# Changing a minibinder against a Klebsiella repressor

The target is the metal/formaldehyde-sensitive transcriptional repressor from Klebsiella pneumoniae.

Target sequence: MLLTRLKKIQGQSTALEKMLNREHECAEILQQLAAIRGAVNGMMLQVIQGHLTDHVVKEPDETQREADLETVMQVIKSYLK

Starting binder: SDKSDDMKDLIKILIDLLQAVVKGPTEASISAAEIIISDAEKMAEEFKEELDDDDDPSEDDKFKLKLIEILLKFLRKFIKKAKS

Folding the sequences together gives this model.
């Protein structure tokens, strides 16, 4: 799942490289960058949801659950800056 | 951006609430949390309608809305567990 998403981002990045090496419009580059940003955001959300499911919801130990929640909260806070 | 700033503020509130619920809720804090969650769900629906009406919503706003929805989902899950 995550590796499949990464492969898509790699392909989009390769396509961007080809655009930069040929004559191109600024709008083409911006559209490709927007697509890559969307794919990265989708990966981030999948990672956040998976971490909450596997390491917070399913974690029976209260101290470990709090620590694992803090980990994902720091990632979210970093994005919000 | 006023919408974008409002979503950012809501995310911060939901983060703090989720950490509180996970730490060991009391009957009083569960009741307060349910009110906050209900209000946040209404706000999320309003944000969703605004983004659906936007012909070109930003990737940042789409990300924030989806994150709000995820946080609300897990908040409801923990509140349900705490009440059982």
């Amino acid at each position: 799942m995550l590796l499949t998403r990464l492969k898509k981002i790699q392909g989009q990045s390769t396509a961007l490289e080809k655009m930069l090496n040929r004559e191109h419009e600024c709008a083409e580059i911006l559209q490709q960058l927007a697509a890559i940003r969307g794919a990265v955001n989708g990966m981030m959300l999948q990672v956040i949801q998976g971490h909450l499911t596997d390491h917070v919801v399913k974690e029976p130990d209260e101290t470990q659950r709090e620590a694992d929640l803090e980990t994902v909260m720091q990632v979210i806070k970093s994005y919000l800056k | 951006s006023d919408k974008s700033d409002d979503m950012k503020d809501l995310i911060k509130i939901l983060i703090d609430l989720l950490q509180a619920v996970v730490k060991g809720p009391t009957e009083a804090s569960i009741s307060a949390a349910e009110i906050i969650i209900s209000d946040a769900e209404k706000m999320a629906e309003e944000f969703k309608e605004e983004l659906d009406d936007d012909d070109d919503p930003s990737e940042d706003d789409k990300f924030k809305l989806k994150l709000i929805e995820i946080l609300l989902k897990f908040l409801r899950k923990f509140i349900k567990k705490a009440k059982s």

All structures and shifts in binding described here are computed predictions, unchecked by experiment.

## Isoleucine 15 to lysine

Changing isoleucine 15 to lysine, in the binder's first helix, is predicted to leave binding about the same. Isoleucine touches the target's Met73, Ile76 and Lys77. Lysine keeps only Met73, though new contacts from binder Leu18 and Lys64 may compensate. The starting design remains the template, the best design so far, on which each candidate is built and judged.

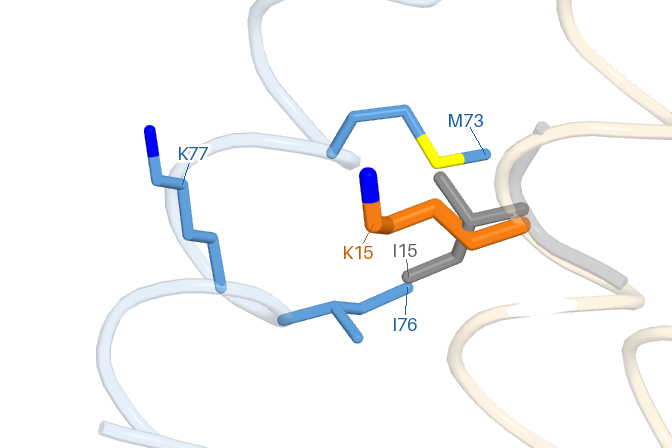
Isoleucine 15 (gray) to lysine (orange), with target Met73, Ile76 and Lys77 in blue. Each close-up shows one of several predicted models, with close polar atoms joined by dashes; some don't hold up in repeat predictions, and the text doesn't count them.

## Lysine 23 to proline

Predicted binding holds steady when lysine 23, in the first helix, changes to proline. Both touch target Glu66. Proline adds a backbone hydrogen bond to target Arg65, but contacts elsewhere come and go, and the change is not kept.

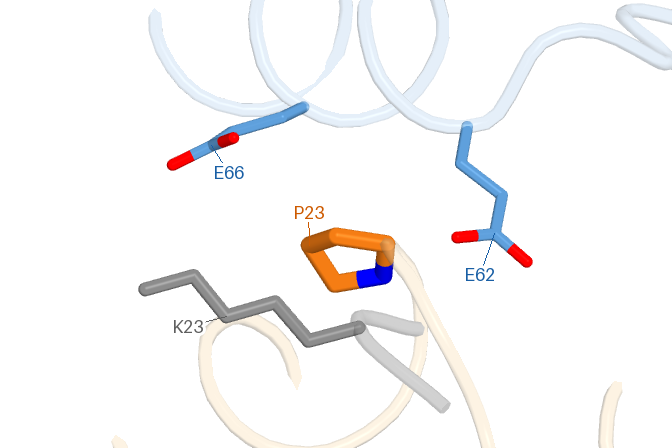
Lysine 23 to proline, near target Glu62 and Glu66.

## Lysine 8 to alanine

Shortening the first helix's lysine 8 to alanine makes little difference to predicted binding. Lysine rests against target Leu80 and hydrogen-bonds to its backbone, whereas alanine only grazes it, so that bond appears dispensable. The template stands.

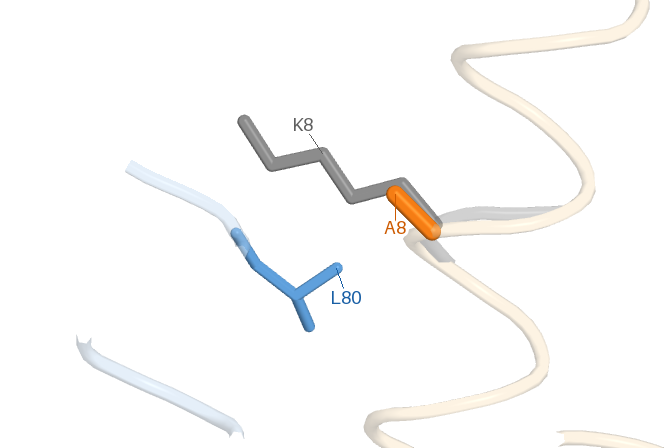
Lysine 8 to alanine, beside target Leu80.

## Phenylalanine 74 to isoleucine

In the third helix, changing phenylalanine 74 to isoleucine is predicted to boost binding. Isoleucine retains the ring's contacts with target Leu52, Thr53 and Val57 while giving up Gln49. A compact, branched side chain may fit this largely aliphatic patch more comfortably. This candidate becomes the template.

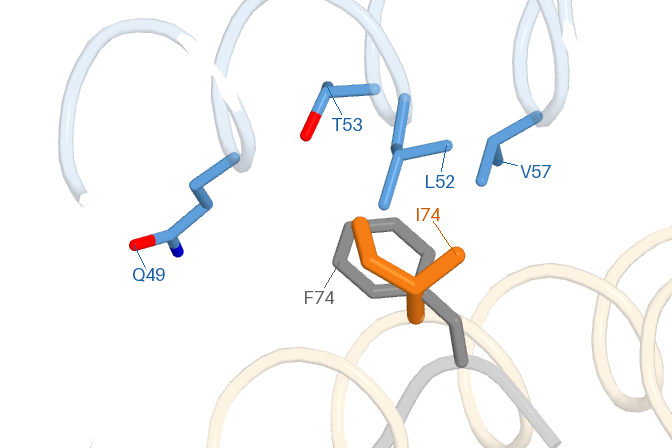
Phenylalanine 74 to isoleucine, among target Gln49, Leu52, Thr53 and Val57.

## Isoleucine 70 to threonine

One turn away, isoleucine 70 to threonine is predicted to diminish binding. Isoleucine spans target Leu45 and Gln49, but the smaller, more polar threonine reaches only Gln49. Lost hydrophobic contact is the likely cost, and Ile70 stays.

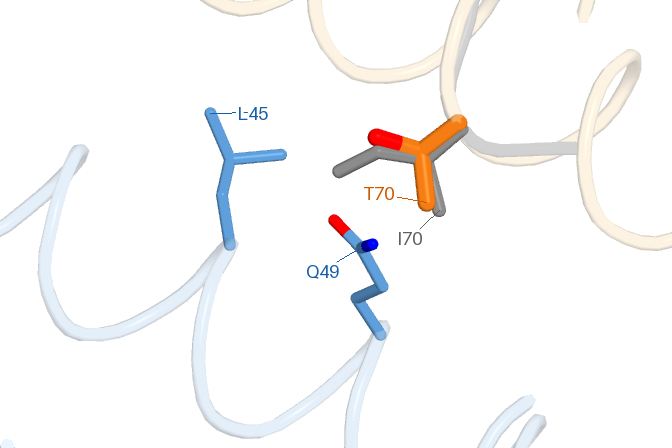
Isoleucine 70 to threonine, with target Leu45 and Gln49.

## Valine 22 to glutamate

Changing valine 22 to glutamate in the first helix is expected to diminish binding. Like valine, glutamate touches target Leu69 and makes a backbone hydrogen bond to Arg65. It adds a salt bridge to that arginine but also lies close to target Glu66, where repulsion may outweigh the gain. The template keeps valine.

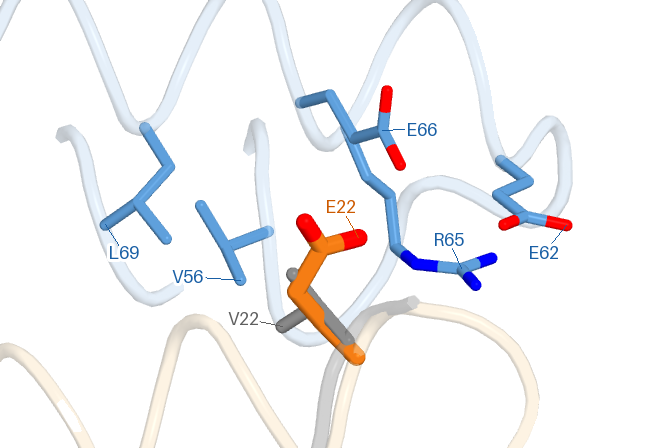
Valine 22 to glutamate, near target Arg65, Glu66 and Leu69.

## Phenylalanine 63 to valine

Phenylalanine 63 to valine, in the third helix, leaves modelled binding essentially level. Valine loses target Met44 but still meets Asn41, Leu45 and Tyr79, suggesting that a ring is optional here. The change is not adopted.

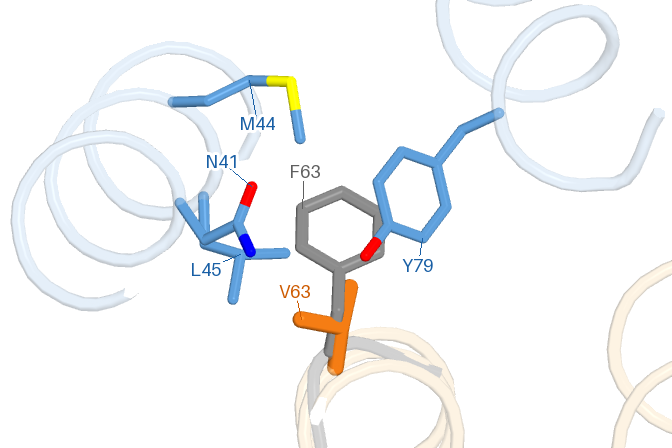
Phenylalanine 63 to valine, among target Asn41, Met44, Leu45 and Tyr79.

## Lysine 8 to glutamate

A charge reversal, lysine 8 to glutamate, is predicted to diminish binding. Glutamate leans on target Leu80, which lysine only brushes in this template, while binder Leu67 loses target Leu45. Since alanine is tolerated, the negative charge is a likelier problem than the missing lysine. Lys8 remains.

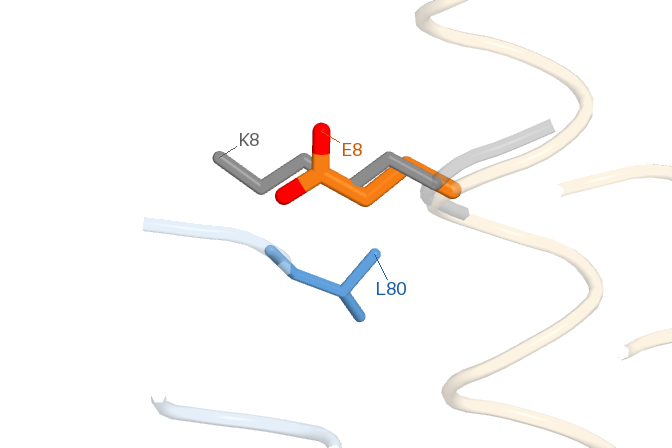
Lysine 8 to glutamate, beside target Leu80.

## Lysine 8 to tyrosine and leucine 18 to isoleucine

Together, lysine 8 to tyrosine and leucine 18 to isoleucine diminish predicted binding. Tyrosine settles against target Leu80, and position 18, also in the first helix, still touches target Leu69. Hydrogen bonds to target Arg65 and Tyr79 disappear elsewhere. Neither change can be blamed alone, and both are dropped.

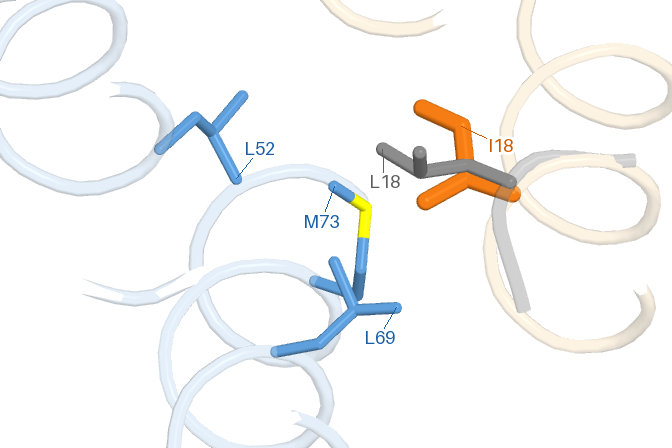
Leucine 18 to isoleucine, with target Leu52, Leu69 and Met73.

## Isoleucine 11 to lysine

Changing isoleucine 11 to lysine, in the first helix, is predicted to diminish binding. Lysine preserves the contact with target Leu80 and adds a hydrogen bond to its backbone, but the binder's links to target Ile48 and Tyr79 suffer. The new bond may not repay placing a charge against nonpolar surface. Ile11 is retained.

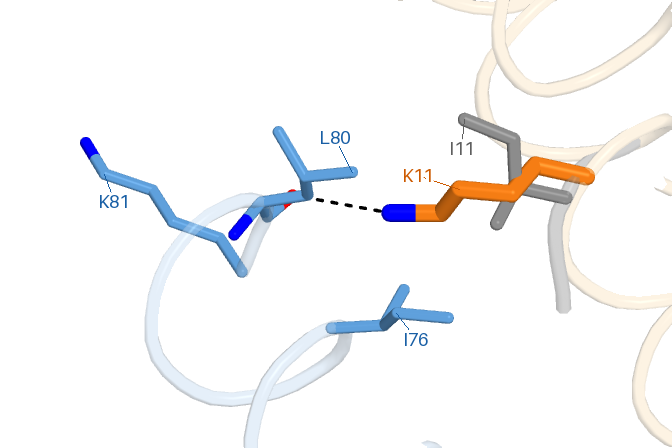
Isoleucine 11 to lysine, near target Ile76, Leu80 and Lys81.

## Glutamine 19 to arginine and lysine 64 to leucine

Pairing glutamine 19 to arginine with lysine 64 to leucine has no clear effect on computed binding. In the first helix, arginine turns a hydrogen bond with target Glu70 into a salt bridge. In the third, position 64 only skims the target with either side chain. The template is unchanged.

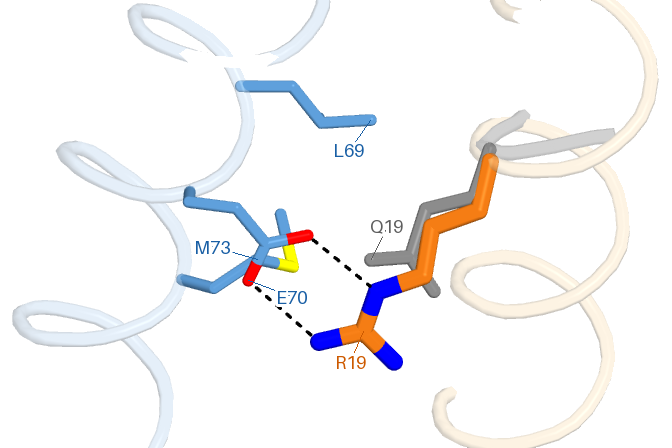
Glutamine 19 to arginine, with target Leu69, Glu70 and Met73.

## Aspartate 60 to tyrosine and phenylalanine 78 to tyrosine

Two third-helix changes, aspartate 60 to tyrosine and phenylalanine 78 to tyrosine, are predicted to diminish binding sharply. Position 60 trades a salt bridge to target Arg37 and a hydrogen bond to Tyr79 for contact with target Tyr79 and Leu80, including a bond to the latter's backbone. Position 78 keeps target Val57 and Arg65, now hydrogen-bonding to the arginine. The lost salt bridge or a poorly accommodated hydroxyl could be responsible, and neither change is kept.

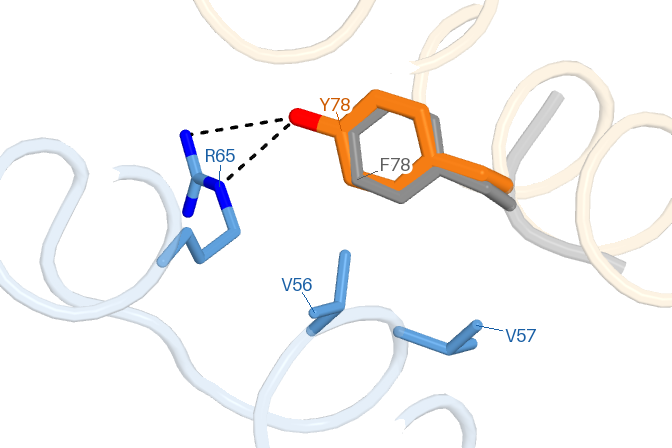
Phenylalanine 78 to tyrosine, near target Val56, Val57 and Arg65.

## Leucine 67 to tyrosine

Leucine 67 to tyrosine greatly diminishes predicted binding. This third-helix leucine nestles among target Leu45, Ile48 and Ile76. With tyrosine, the modelled placement is too uncertain to assign contacts, though a large, polar-tipped ring may simply not fit. Leu67 stays.

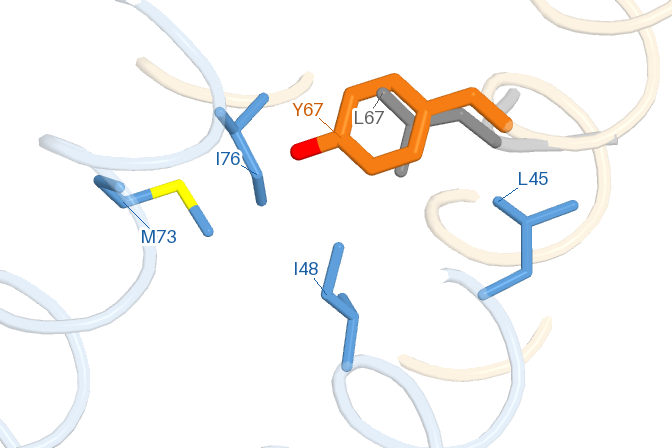
Leucine 67 to tyrosine, with target Leu45, Ile48, Met73 and Ile76.

## Isoleucine 30 to phenylalanine

In the second helix, isoleucine 30 to phenylalanine is predicted to boost binding. Neither residue consistently reaches the target, so direct contacts do not explain the gain. Binder Val22 exchanges its hydrogen bond for packing against target Arg65 and Glu66, perhaps reflecting an adjustment within the binder. Phe30 joins Ile74 in the template.

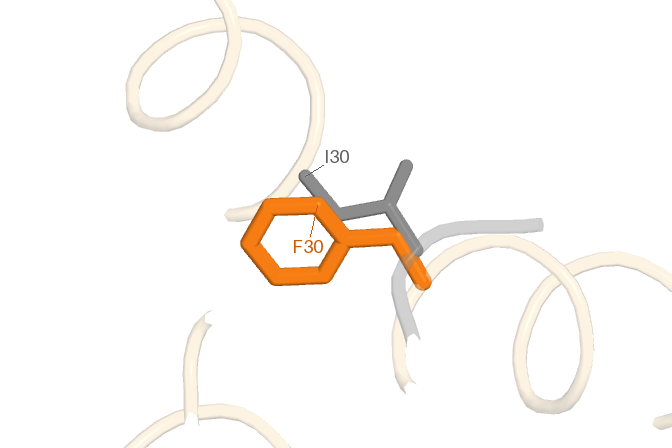
Isoleucine 30 to phenylalanine, with no target residue near enough to show.

## Isoleucine 15 to lysine and alanine 82 to glutamine

A candidate combining isoleucine 15 to lysine with alanine 82 to glutamine is predicted to boost binding. Lysine preserves the contacts with target Met73 and Ile76, presumably through its hydrocarbon stem. Glutamine, in the third helix, brushes target Arg65, where alanine has no lasting contact. The lysine alone is neutral on an earlier template, so the source of the gain is unresolved. Both changes are carried forward.

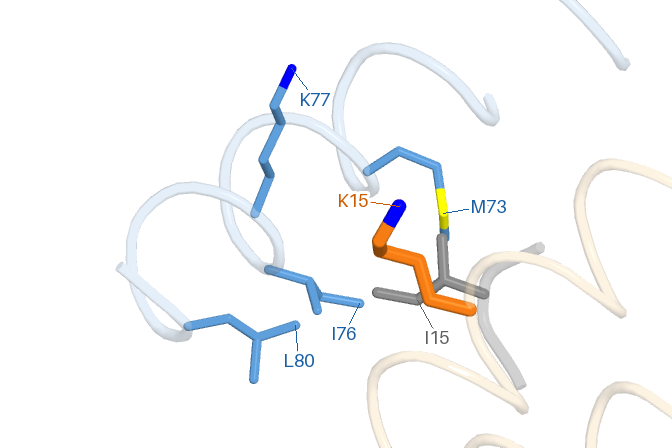
Isoleucine 15 to lysine, among target Met73, Ile76, Lys77 and Leu80.

## Lysine 8 to tryptophan

Changing lysine 8 to tryptophan is predicted to diminish binding severely. Tryptophan touches target Leu80 without the hydrogen bond that lysine makes in this template. Binder Ile11, Lys15 and Lys64 lose target Leu80, Ile76 and Tyr79, respectively, suggesting that the bulky ring displaces its neighbours. Lysine is kept.

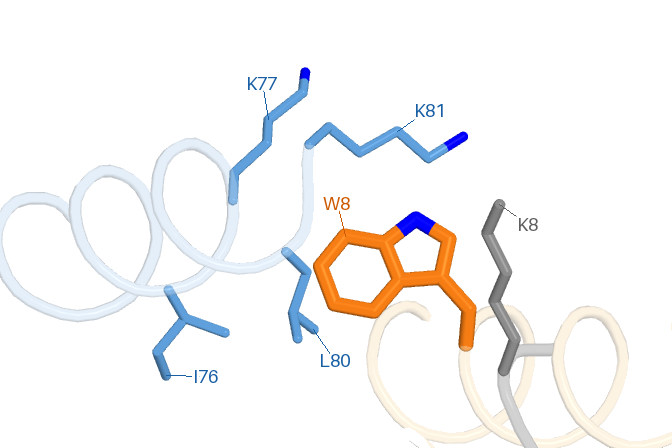
Lysine 8 to tryptophan, near target Ile76, Lys77, Leu80 and Lys81.

## Lysine 66 to tryptophan

Predicted binding diminishes when the third helix's lysine 66 changes to tryptophan. The ring keeps target Leu45 and adds Gly42, but binder Lys15 and Lys64 lose target Ile76 and Tyr79. The local gain may come at the expense of overall fit, and the template stands.

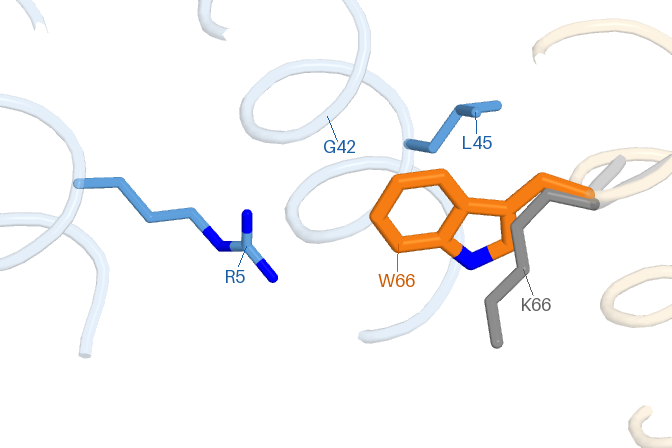
Lysine 66 to tryptophan, with target Arg5, Gly42 and Leu45.

## Glutamine 19 to arginine

On its own, glutamine 19 to arginine leaves predicted binding much as it is. Arginine keeps target Met73, loses Leu69 and forms a salt bridge with Glu70, which may only offset the cost of shedding water. The change is set aside.

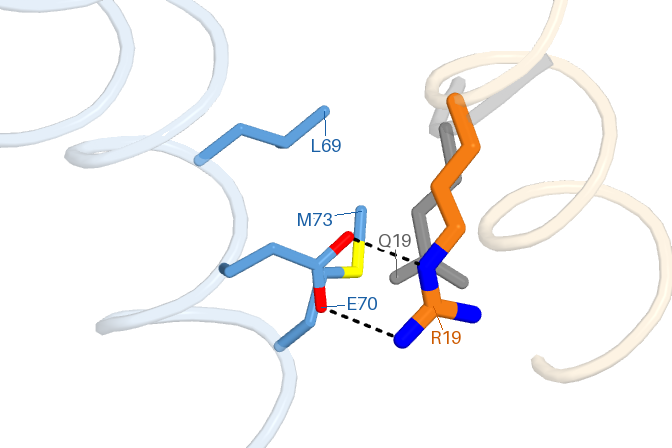
Glutamine 19 to arginine, beside target Leu69, Glu70 and Met73.

## The resulting design

The best design carries Lys15, Phe30, Ile74 and Gln82, which together are predicted to boost binding greatly over the start.

Final binder: SDKSDDMKDLIKILKDLLQAVVKGPTEASFSAAEIIISDAEKMAEEFKEELDDDDDPSEDDKFKLKLIEILLKILRKFIKKQKS

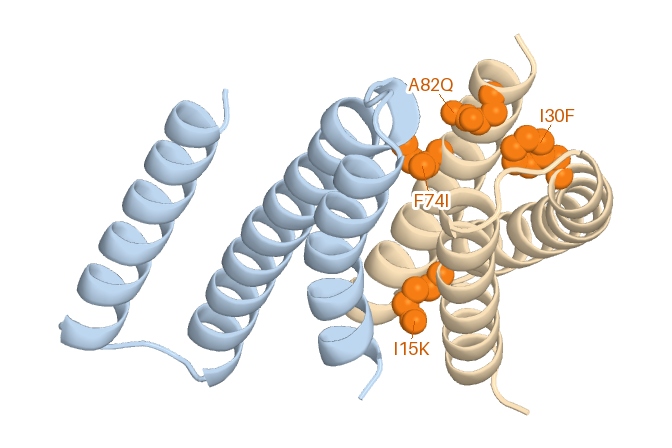
The final complex, with the target pale blue, the binder pale orange and the changed side chains as orange spheres.

## What this target wants

The predictions favor a largely hydrophobic face on the binder's first and third helices. In the third, aliphatic Leu67, Ile70 and Ile74 cover the target's Leu45, Leu52, Val57 and Ile76. In the first, Ile11 and Val22 suit target Leu80 and Leu69 better than the charged replacements tried. Binder positions 15, 19, 23 and 63 are more permissive, and phenylalanine is favored at position 30, away from the interface.

The predictions argue against tyrosine at binder position 67, threonine at 70, tryptophan at 8 or 66, glutamate at 8 or 22, lysine at 11, and paired tyrosines at 60 and 78. They favor preserving a close nonpolar fit over adding a hydrogen bond or salt bridge for its own sake.